User: The target is a mannose-6-phosphate isomerase type II C-terminal domain-containing protein.

Target sequence: MTPFKRNIETFTVERPWGRFEQFTQNEVTTVKLHFIEPNKSLSLQYHNHRDELWHIVSGYPILTIGENKINAKPGDEFMIAKLEKHRIEAKDDVVQLLEISYDNNFDEEDIIRIEDKYGRA

Starting nanobody, numbered sequentially along the chain: QVQLVESGGGLVQAGGSLRLSCAASGRTSSLFLMGWFRQAPGKEREFVAAIRLRSGTTYYADSVKGRFTISRDNAKNTVYLQMNSLKPEDTAVYYCAASIVSRDSADESDYHYWGQGTQVTVSS

Backbone model:
Amino acid sequence: MTPFKRNIETFTVERPWGRFEQFTQNEVTTVKLHFIEPNKSLSLQYHNHRDELWHIVSGYPILTIGENKINAKPGDEFMIAKLEKHRIEAKDDVVQLLEISYDNNFDEEDIIRIEDKYGRA
Amino acid sequence: QVQLVESGGGLVQAGGSLRLSCAASGRTSSLFLMGWFRQAPGKEREFVAAIRLRSGTTYYADSVKGRFTISRDNAKNTVYLQMNSLKPEDTAVYYCAASIVSRDSADESDYHYWGQGTQVTVSS
């Protein structure tokens, strides 16, 4: 049984000029912004050694996380644990996905592709 | 990948109390929000209460505010609903639900895992 991991959630702080949202503090991370063209998708995949935070910056993609398919919208966040299969698929709009990987030794080759529409599996 | 198991339902007199439990198992690290819905005979299922698992922030339907308290025990992956001052109109099947999206919602369509339900009957 996996306990609830990372007992800290992302948070928003209101200020007179607006607000900020904080995703991490003093953690080793790798951060990527993905631009997914309409009707394109990432592979269905998982990672052996890292957890990822996914934040939808823009677009209305369909996410697969484990056995769930989710219609997501801007501002939605998801924590994807290591070994959890996942995919994001753009519909009619470009999707901007902020990915924060929590791993002291990030390895781009730590990827197992289950389904890949582009022949890389 | 996540299973939810409710317990603690039963028959209770009006004015009494019950405590429901919902134990989560499986890949629970993806869960952001857990809560309770209820369905009385002949009615639509309605939101009761929810809790953000990491922060402990709670949300309640107006009909239960001040009487029901939702809480969590992260070490046991369990959420509780303490129901006080029960009324006959609280009679329903109570369902535990969990969401993997980080947004607050009283809409059942935003919940991705569901328990089997536990009956609560409040007699007058």

Advisor: All structures and binding effects here are computed predictions, not experimental findings.

User: What does R to F at position 27, in the binder's CDR1, do?

Advisor: The modelled interface improves. R27 forms a salt bridge with target E84, whereas F27 lies against target A81, L83 and E84. Covering this partly nonpolar patch seems to be worth more than the charge pair, even though binder R52 and S55 also lose their polar contacts with target E9. This mutant becomes the template for further replacements.

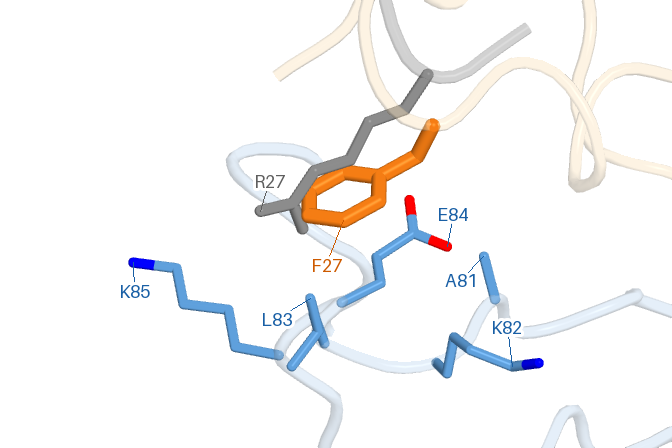
R to F at position 27, with the old side chain gray, the new one orange, and target A81, K82, L83, E84 and K85 blue. These views use one predicted model apiece and draw its polar contacts as dashes; only those that persist from model to model count as bonds in the text.

User: What about Y to H at position 113, in CDR3?

Advisor: Predicted binding is essentially unchanged. Both tyrosine and histidine hydrogen-bond to target N68, so either polar ring appears able to fill this role. The template keeps Y113.

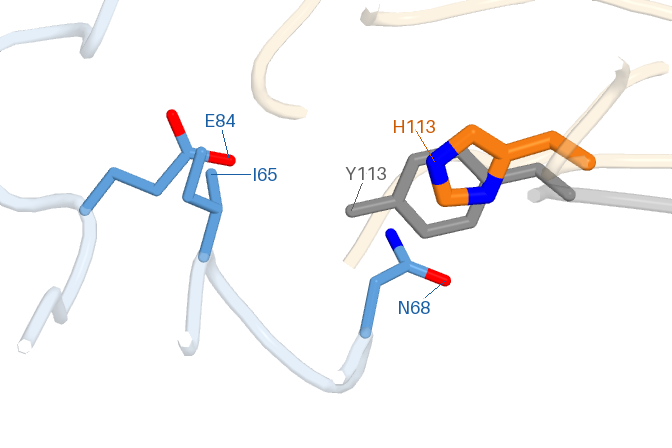
Y to H at position 113, beside target I65, N68 and E84.

User: And R to Y at position 103, also in CDR3?

Advisor: This mutant is predicted to bind far worse. R103 forms a salt bridge with target D76 and rests against target K73, despite their like charges. A neutral tyrosine cannot supply that salt bridge, which may explain the loss, but its placement is too uncertain to describe new contacts. R103 stays.

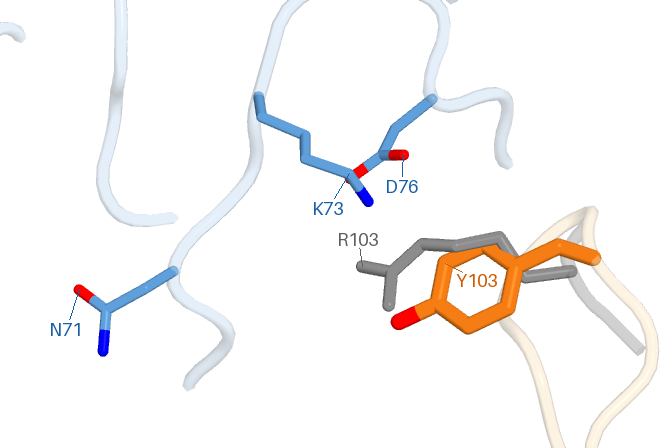
R to Y at position 103, with target N71, K73 and D76.

User: How does Y to N at position 113 fare?

Advisor: Predicted binding is reduced. Asparagine only grazes target N68 and is probably too short to make the hydrogen bond that tyrosine and histidine both form. Binder Q1 gains a hydrogen bond to the backbone of target E67, and binder R52 regains its salt bridge with target E9, but these do not compensate. The template retains Y113.

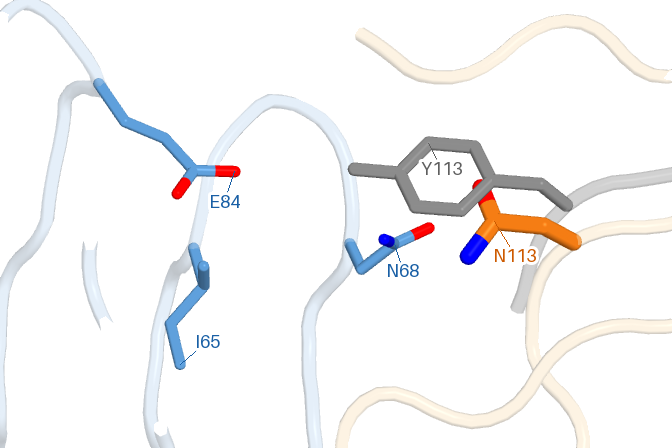
Y to N at position 113, near target I65, N68 and E84.

User: What happens next door, with H to L at position 112?

Advisor: The modelled interface deteriorates sharply. H112 sits against target I70, and leucine touches both I70 and N68, so the local contacts do not explain the drop. The cost may lie elsewhere in CDR3: binder S102 loses a hydrogen bond to the backbone of target E77, and binder R103 comes off target K73, although binder R52 pairs with target E9. H112 is kept.

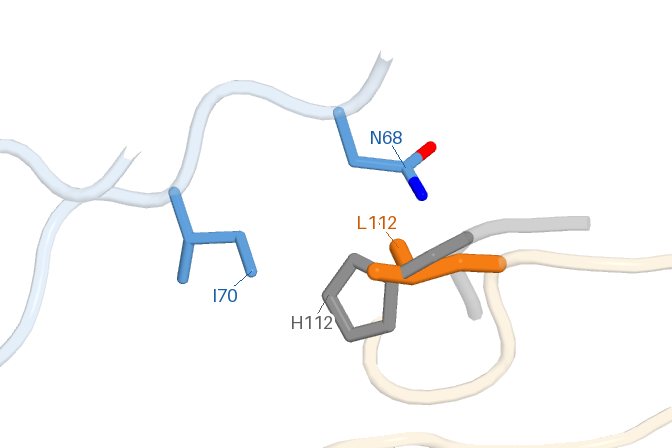
H to L at position 112, with target N68 and I70.

User: What if S to A at position 29 and F to W at position 32, in CDR1, come together with S to N at position 102, in CDR3?

Advisor: Together they are predicted to strengthen binding. A29, like the serine, only brushes target D51, M79 and A81. F32 has no consistent contact in the template, while the larger W32 reaches the hydrophobic target residues L53, F78 and M79. N102 keeps the backbone pairing with target E77 and trades serine's additional bond to that backbone for hydrogen bonds to the side chains of target T10 and E77. Binder R103 loses its contact with target K73. This mutant alone cannot show which replacement matters, and all three enter the template.

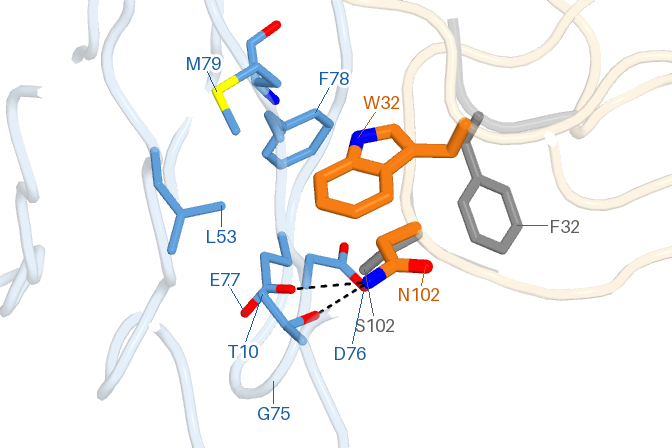
S to N at position 102 and F to W at position 32, with target residues including T10, L53, E77, F78 and M79.

User: What is the effect of L to I at position 31, in CDR1?

Advisor: The mutant is predicted to bind about as well as the template. Either side chain only skims target F4, so the different branching probably matters little. Binder R54 picks up a contact with target R6, without evident benefit. L31 remains.

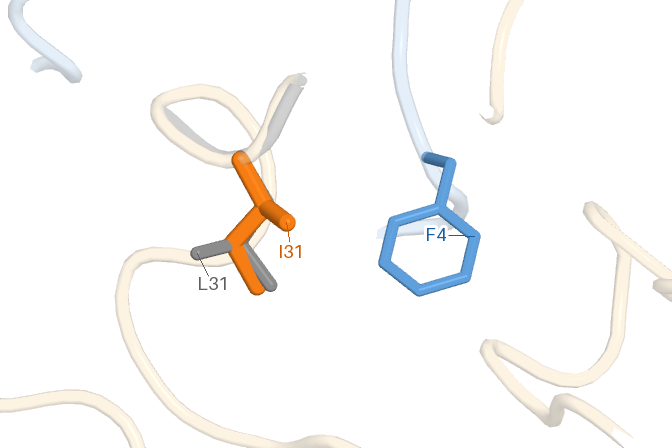
L to I at position 31, next to target F4.

User: And F to R at position 27?

Advisor: This reversal is predicted to weaken binding. Arginine still touches target L83 and E84 and adds a hydrogen bond to the L83 backbone, but it gives up the ring's contact with target A81. That again suggests the patch suits a flat, nonpolar side chain better than a flexible, charged one. F27 stays.

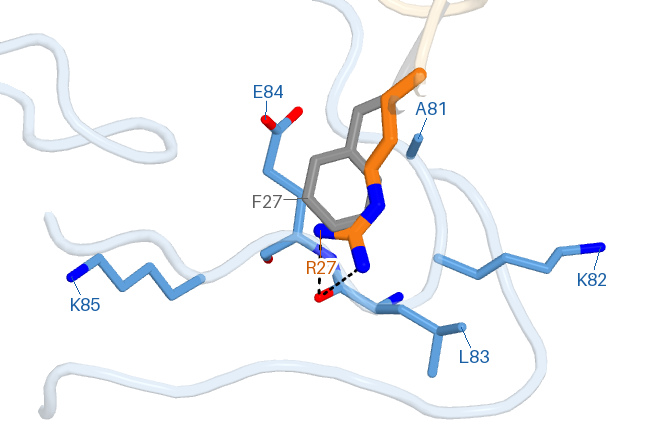
F to R at position 27, alongside target A81, K82, L83, E84 and K85.

User: What comes of Y to F at position 111, in CDR3?

Advisor: Predicted binding is improved. Neither ring holds a lasting contact with the target, but binder R103 gains a hydrogen bond to the backbone of target N71. Removing the hydroxyl may therefore act indirectly, by changing how the loop sits. F111 joins the template.

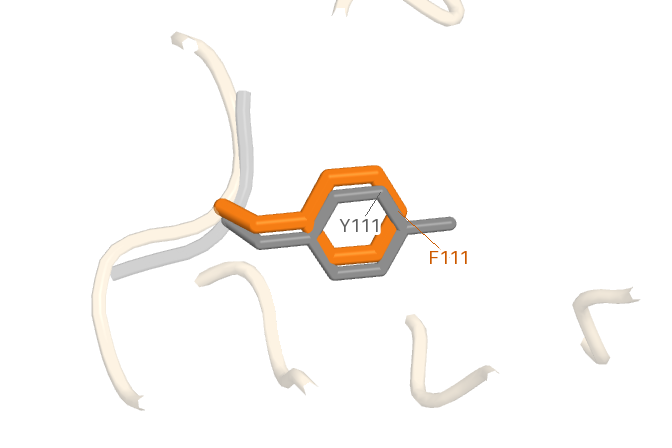
Y to F at position 111, with no target residue close enough to draw.

User: How about N to I at position 102?

Advisor: Predicted binding is greatly reduced. Isoleucine preserves the backbone pairing with target E77 and touches target F78, but it cannot make asparagine's side-chain hydrogen bond to E77. CDR1 is affected too: W32 leaves target L53 and E77 while gaining E9, and F27 loses target A81. A branched, nonpolar residue seems both to miss a polar partner and to disturb the surrounding fit. The template keeps N102.

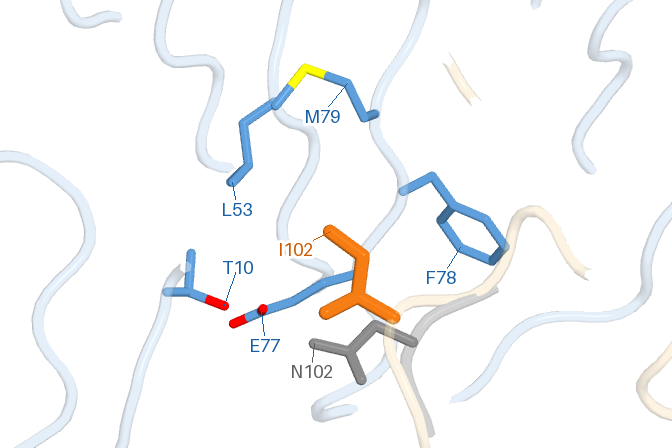
N to I at position 102, with target T10, L53, E77, F78 and M79.

User: What does A to L at position 106, in CDR3, do?

Advisor: The mutant is predicted to bind better. Neither alanine nor leucine consistently engages the target, so the contacts do not explain the gain. An effect on the loop's own shape is possible, but that is conjecture. L106 is carried forward.

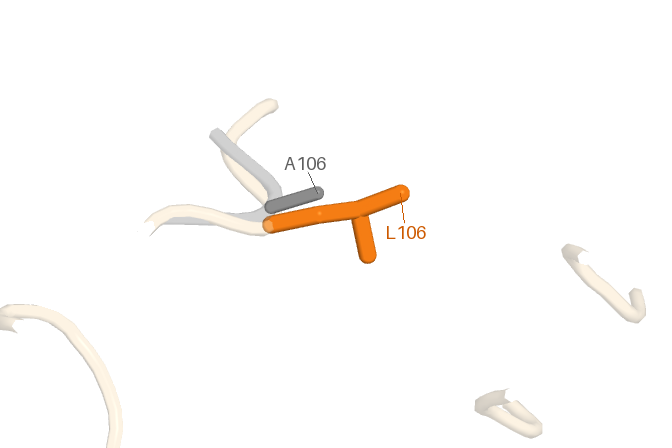
A to L at position 106, with no target residue near enough to show.

User: And M to L at position 34, in CDR1?

Advisor: The modelled interface is about as good as before. M34 has no stable partner on the target in this template, and leucine makes only a glancing contact with target F4. Binder R103 settles against target D76, to no clear advantage. M34 is retained.

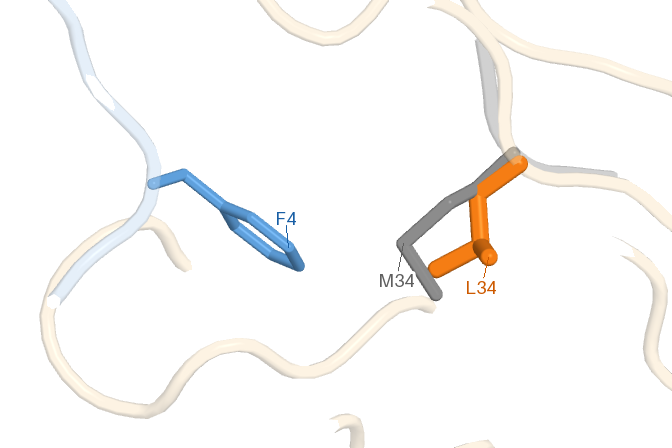
M to L at position 34, near target F4.

User: What about S to Q at position 30, in the same loop?

Advisor: The modelled interface deteriorates. S30 hydrogen-bonds to the backbone of target M79 and A81 and to the side chain of target E84. Glutamine instead leans on target F4 and M79, with a backbone-to-backbone bond to M79, and binder W32 loses its own contact with that methionine. The small hydroxyl seems to fit a tight polar site that the longer amide cannot use in the same way. S30 stays.

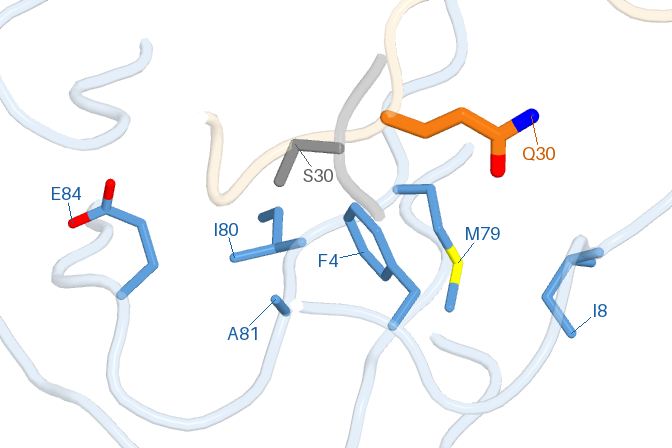
S to Q at position 30, among target F4, I8, M79, I80, A81 and E84.

User: How does N to S at position 102 turn out?

Advisor: Restoring serine is predicted to weaken binding. The backbone pairing with target E77 survives, but the side-chain hydrogen bond to it goes, and added contact between binder R103 and target D76 does not make up for it. This isolates one of the three earlier replacements and indicates that N102 contributes in its own right, probably through the bond that serine and isoleucine both lack. N102 remains.

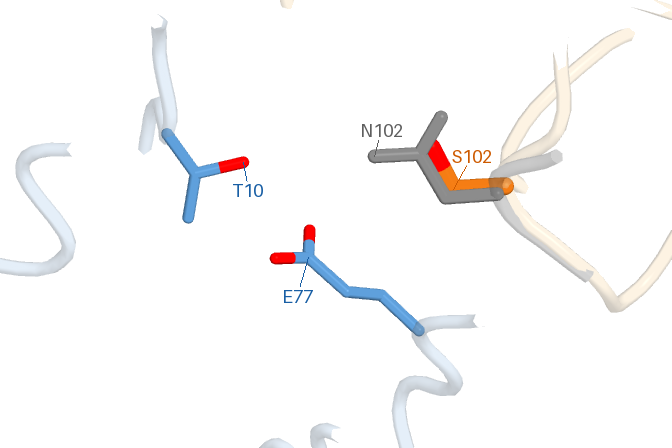
N to S at position 102, with target T10 and E77.

User: What happens with R to K at position 103?

Advisor: Predicted binding is reduced. Lysine loses the salt bridge with target D76 and the hydrogen bond to the backbone of target N71, yet stays near the positive target K73. Binder W32 also loses touch with target E77. Charge alone appears insufficient, and arginine's longer reach and broad guanidinium group are probably what let it span these partners. The template keeps R103.

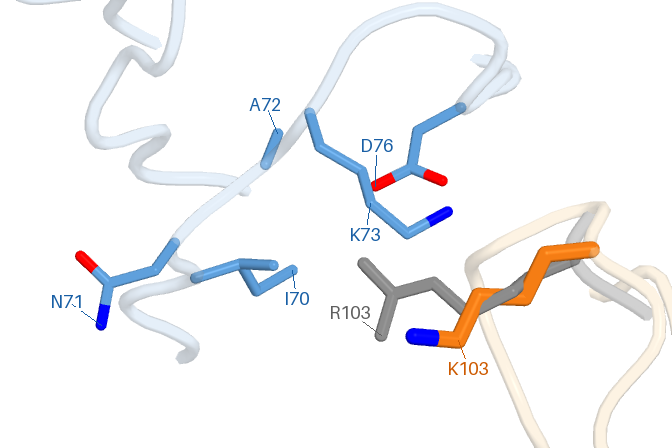
R to K at position 103, beside target I70, N71, A72, K73 and D76.

User: And R to H at position 103?

Advisor: This mutant is predicted to bind worse. Histidine, shorter and mostly neutral, maintains none of arginine's contacts with target N71, K73 and D76, and binder W32 again parts from target E77. Any relief from repulsion by K73 seems too small to offset those losses, so R103 stays.

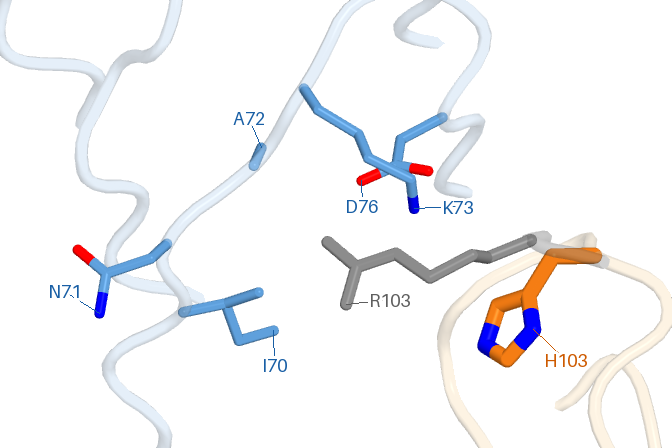
R to H at position 103, with target I70, N71, A72, K73 and D76.

User: What does I to V at position 100, in CDR3, do?

Advisor: Predicted binding is roughly unchanged. I100 nestles against target I65, N68 and I70, while the smaller valine makes only faint contact with target I70, E77 and F78. The closer fit of isoleucine thus appears not to be essential. The template retains I100.

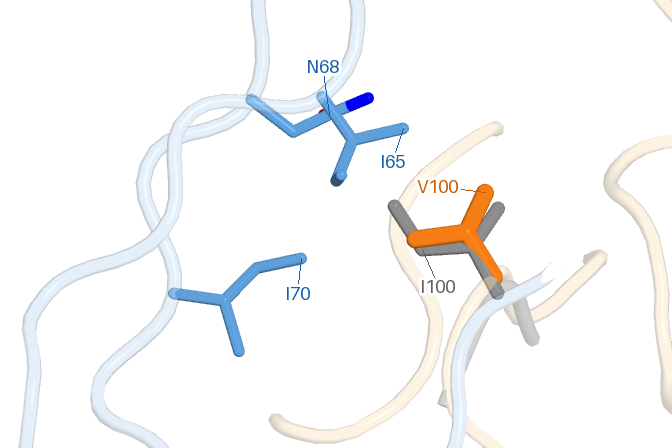
I to V at position 100, near target I65, N68 and I70.

User: Which design is best overall, and what does this target want from a binder?

Advisor: The best is the current template, which differs from the start by F27, A29, W32, N102, L106 and F111. It is predicted to bind far better than the starting nanobody, and its interface is modelled with confidence.

Final sequence: QVQLVESGGGLVQAGGSLRLSCAASGFTASLWLMGWFRQAPGKEREFVAAIRLRSGTTYYADSVKGRFTISRDNAKNTVYLQMNSLKPEDTAVYYCAASIVNRDSLDESDFHYWGQGTQVTVSS

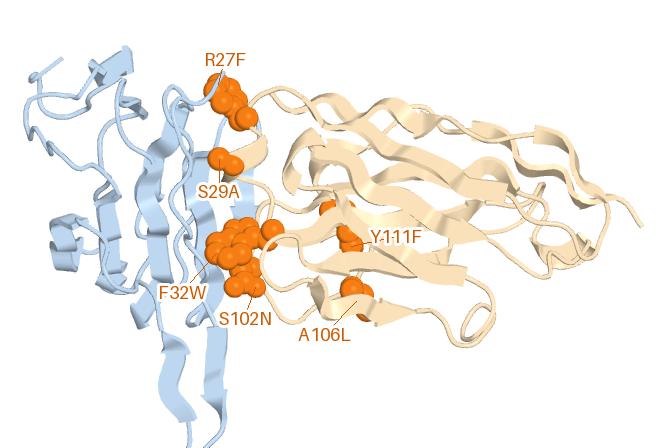
The whole final complex, with the target pale blue, the binder pale orange and the side chains that differ from the start as orange spheres.

In CDR1, the predictions favor aromatic rings on either side of a small polar residue: F27 on target A81, L83 and E84, S30 hydrogen-bonding to target M79, A81 and E84, and W32 over target L53, F78 and M79. The separate contributions of W32 and A29 remain untested.

In CDR3, they favor asparagine at 102, bonding to target E77 through both backbone and side chain, and arginine at 103, linking target D76 and N71. Histidine at 112 is preferred to leucine against target I70, and a polar ring at 113, tyrosine or histidine, reaches target N68. Position 100 accepts isoleucine or valine, while binder L106 and F111 appear to help indirectly.

The replacements to avoid, by these predictions, are arginine at 27, glutamine at 30, serine or especially isoleucine at 102, lysine, histidine or especially tyrosine at 103, leucine at 112 and asparagine at 113.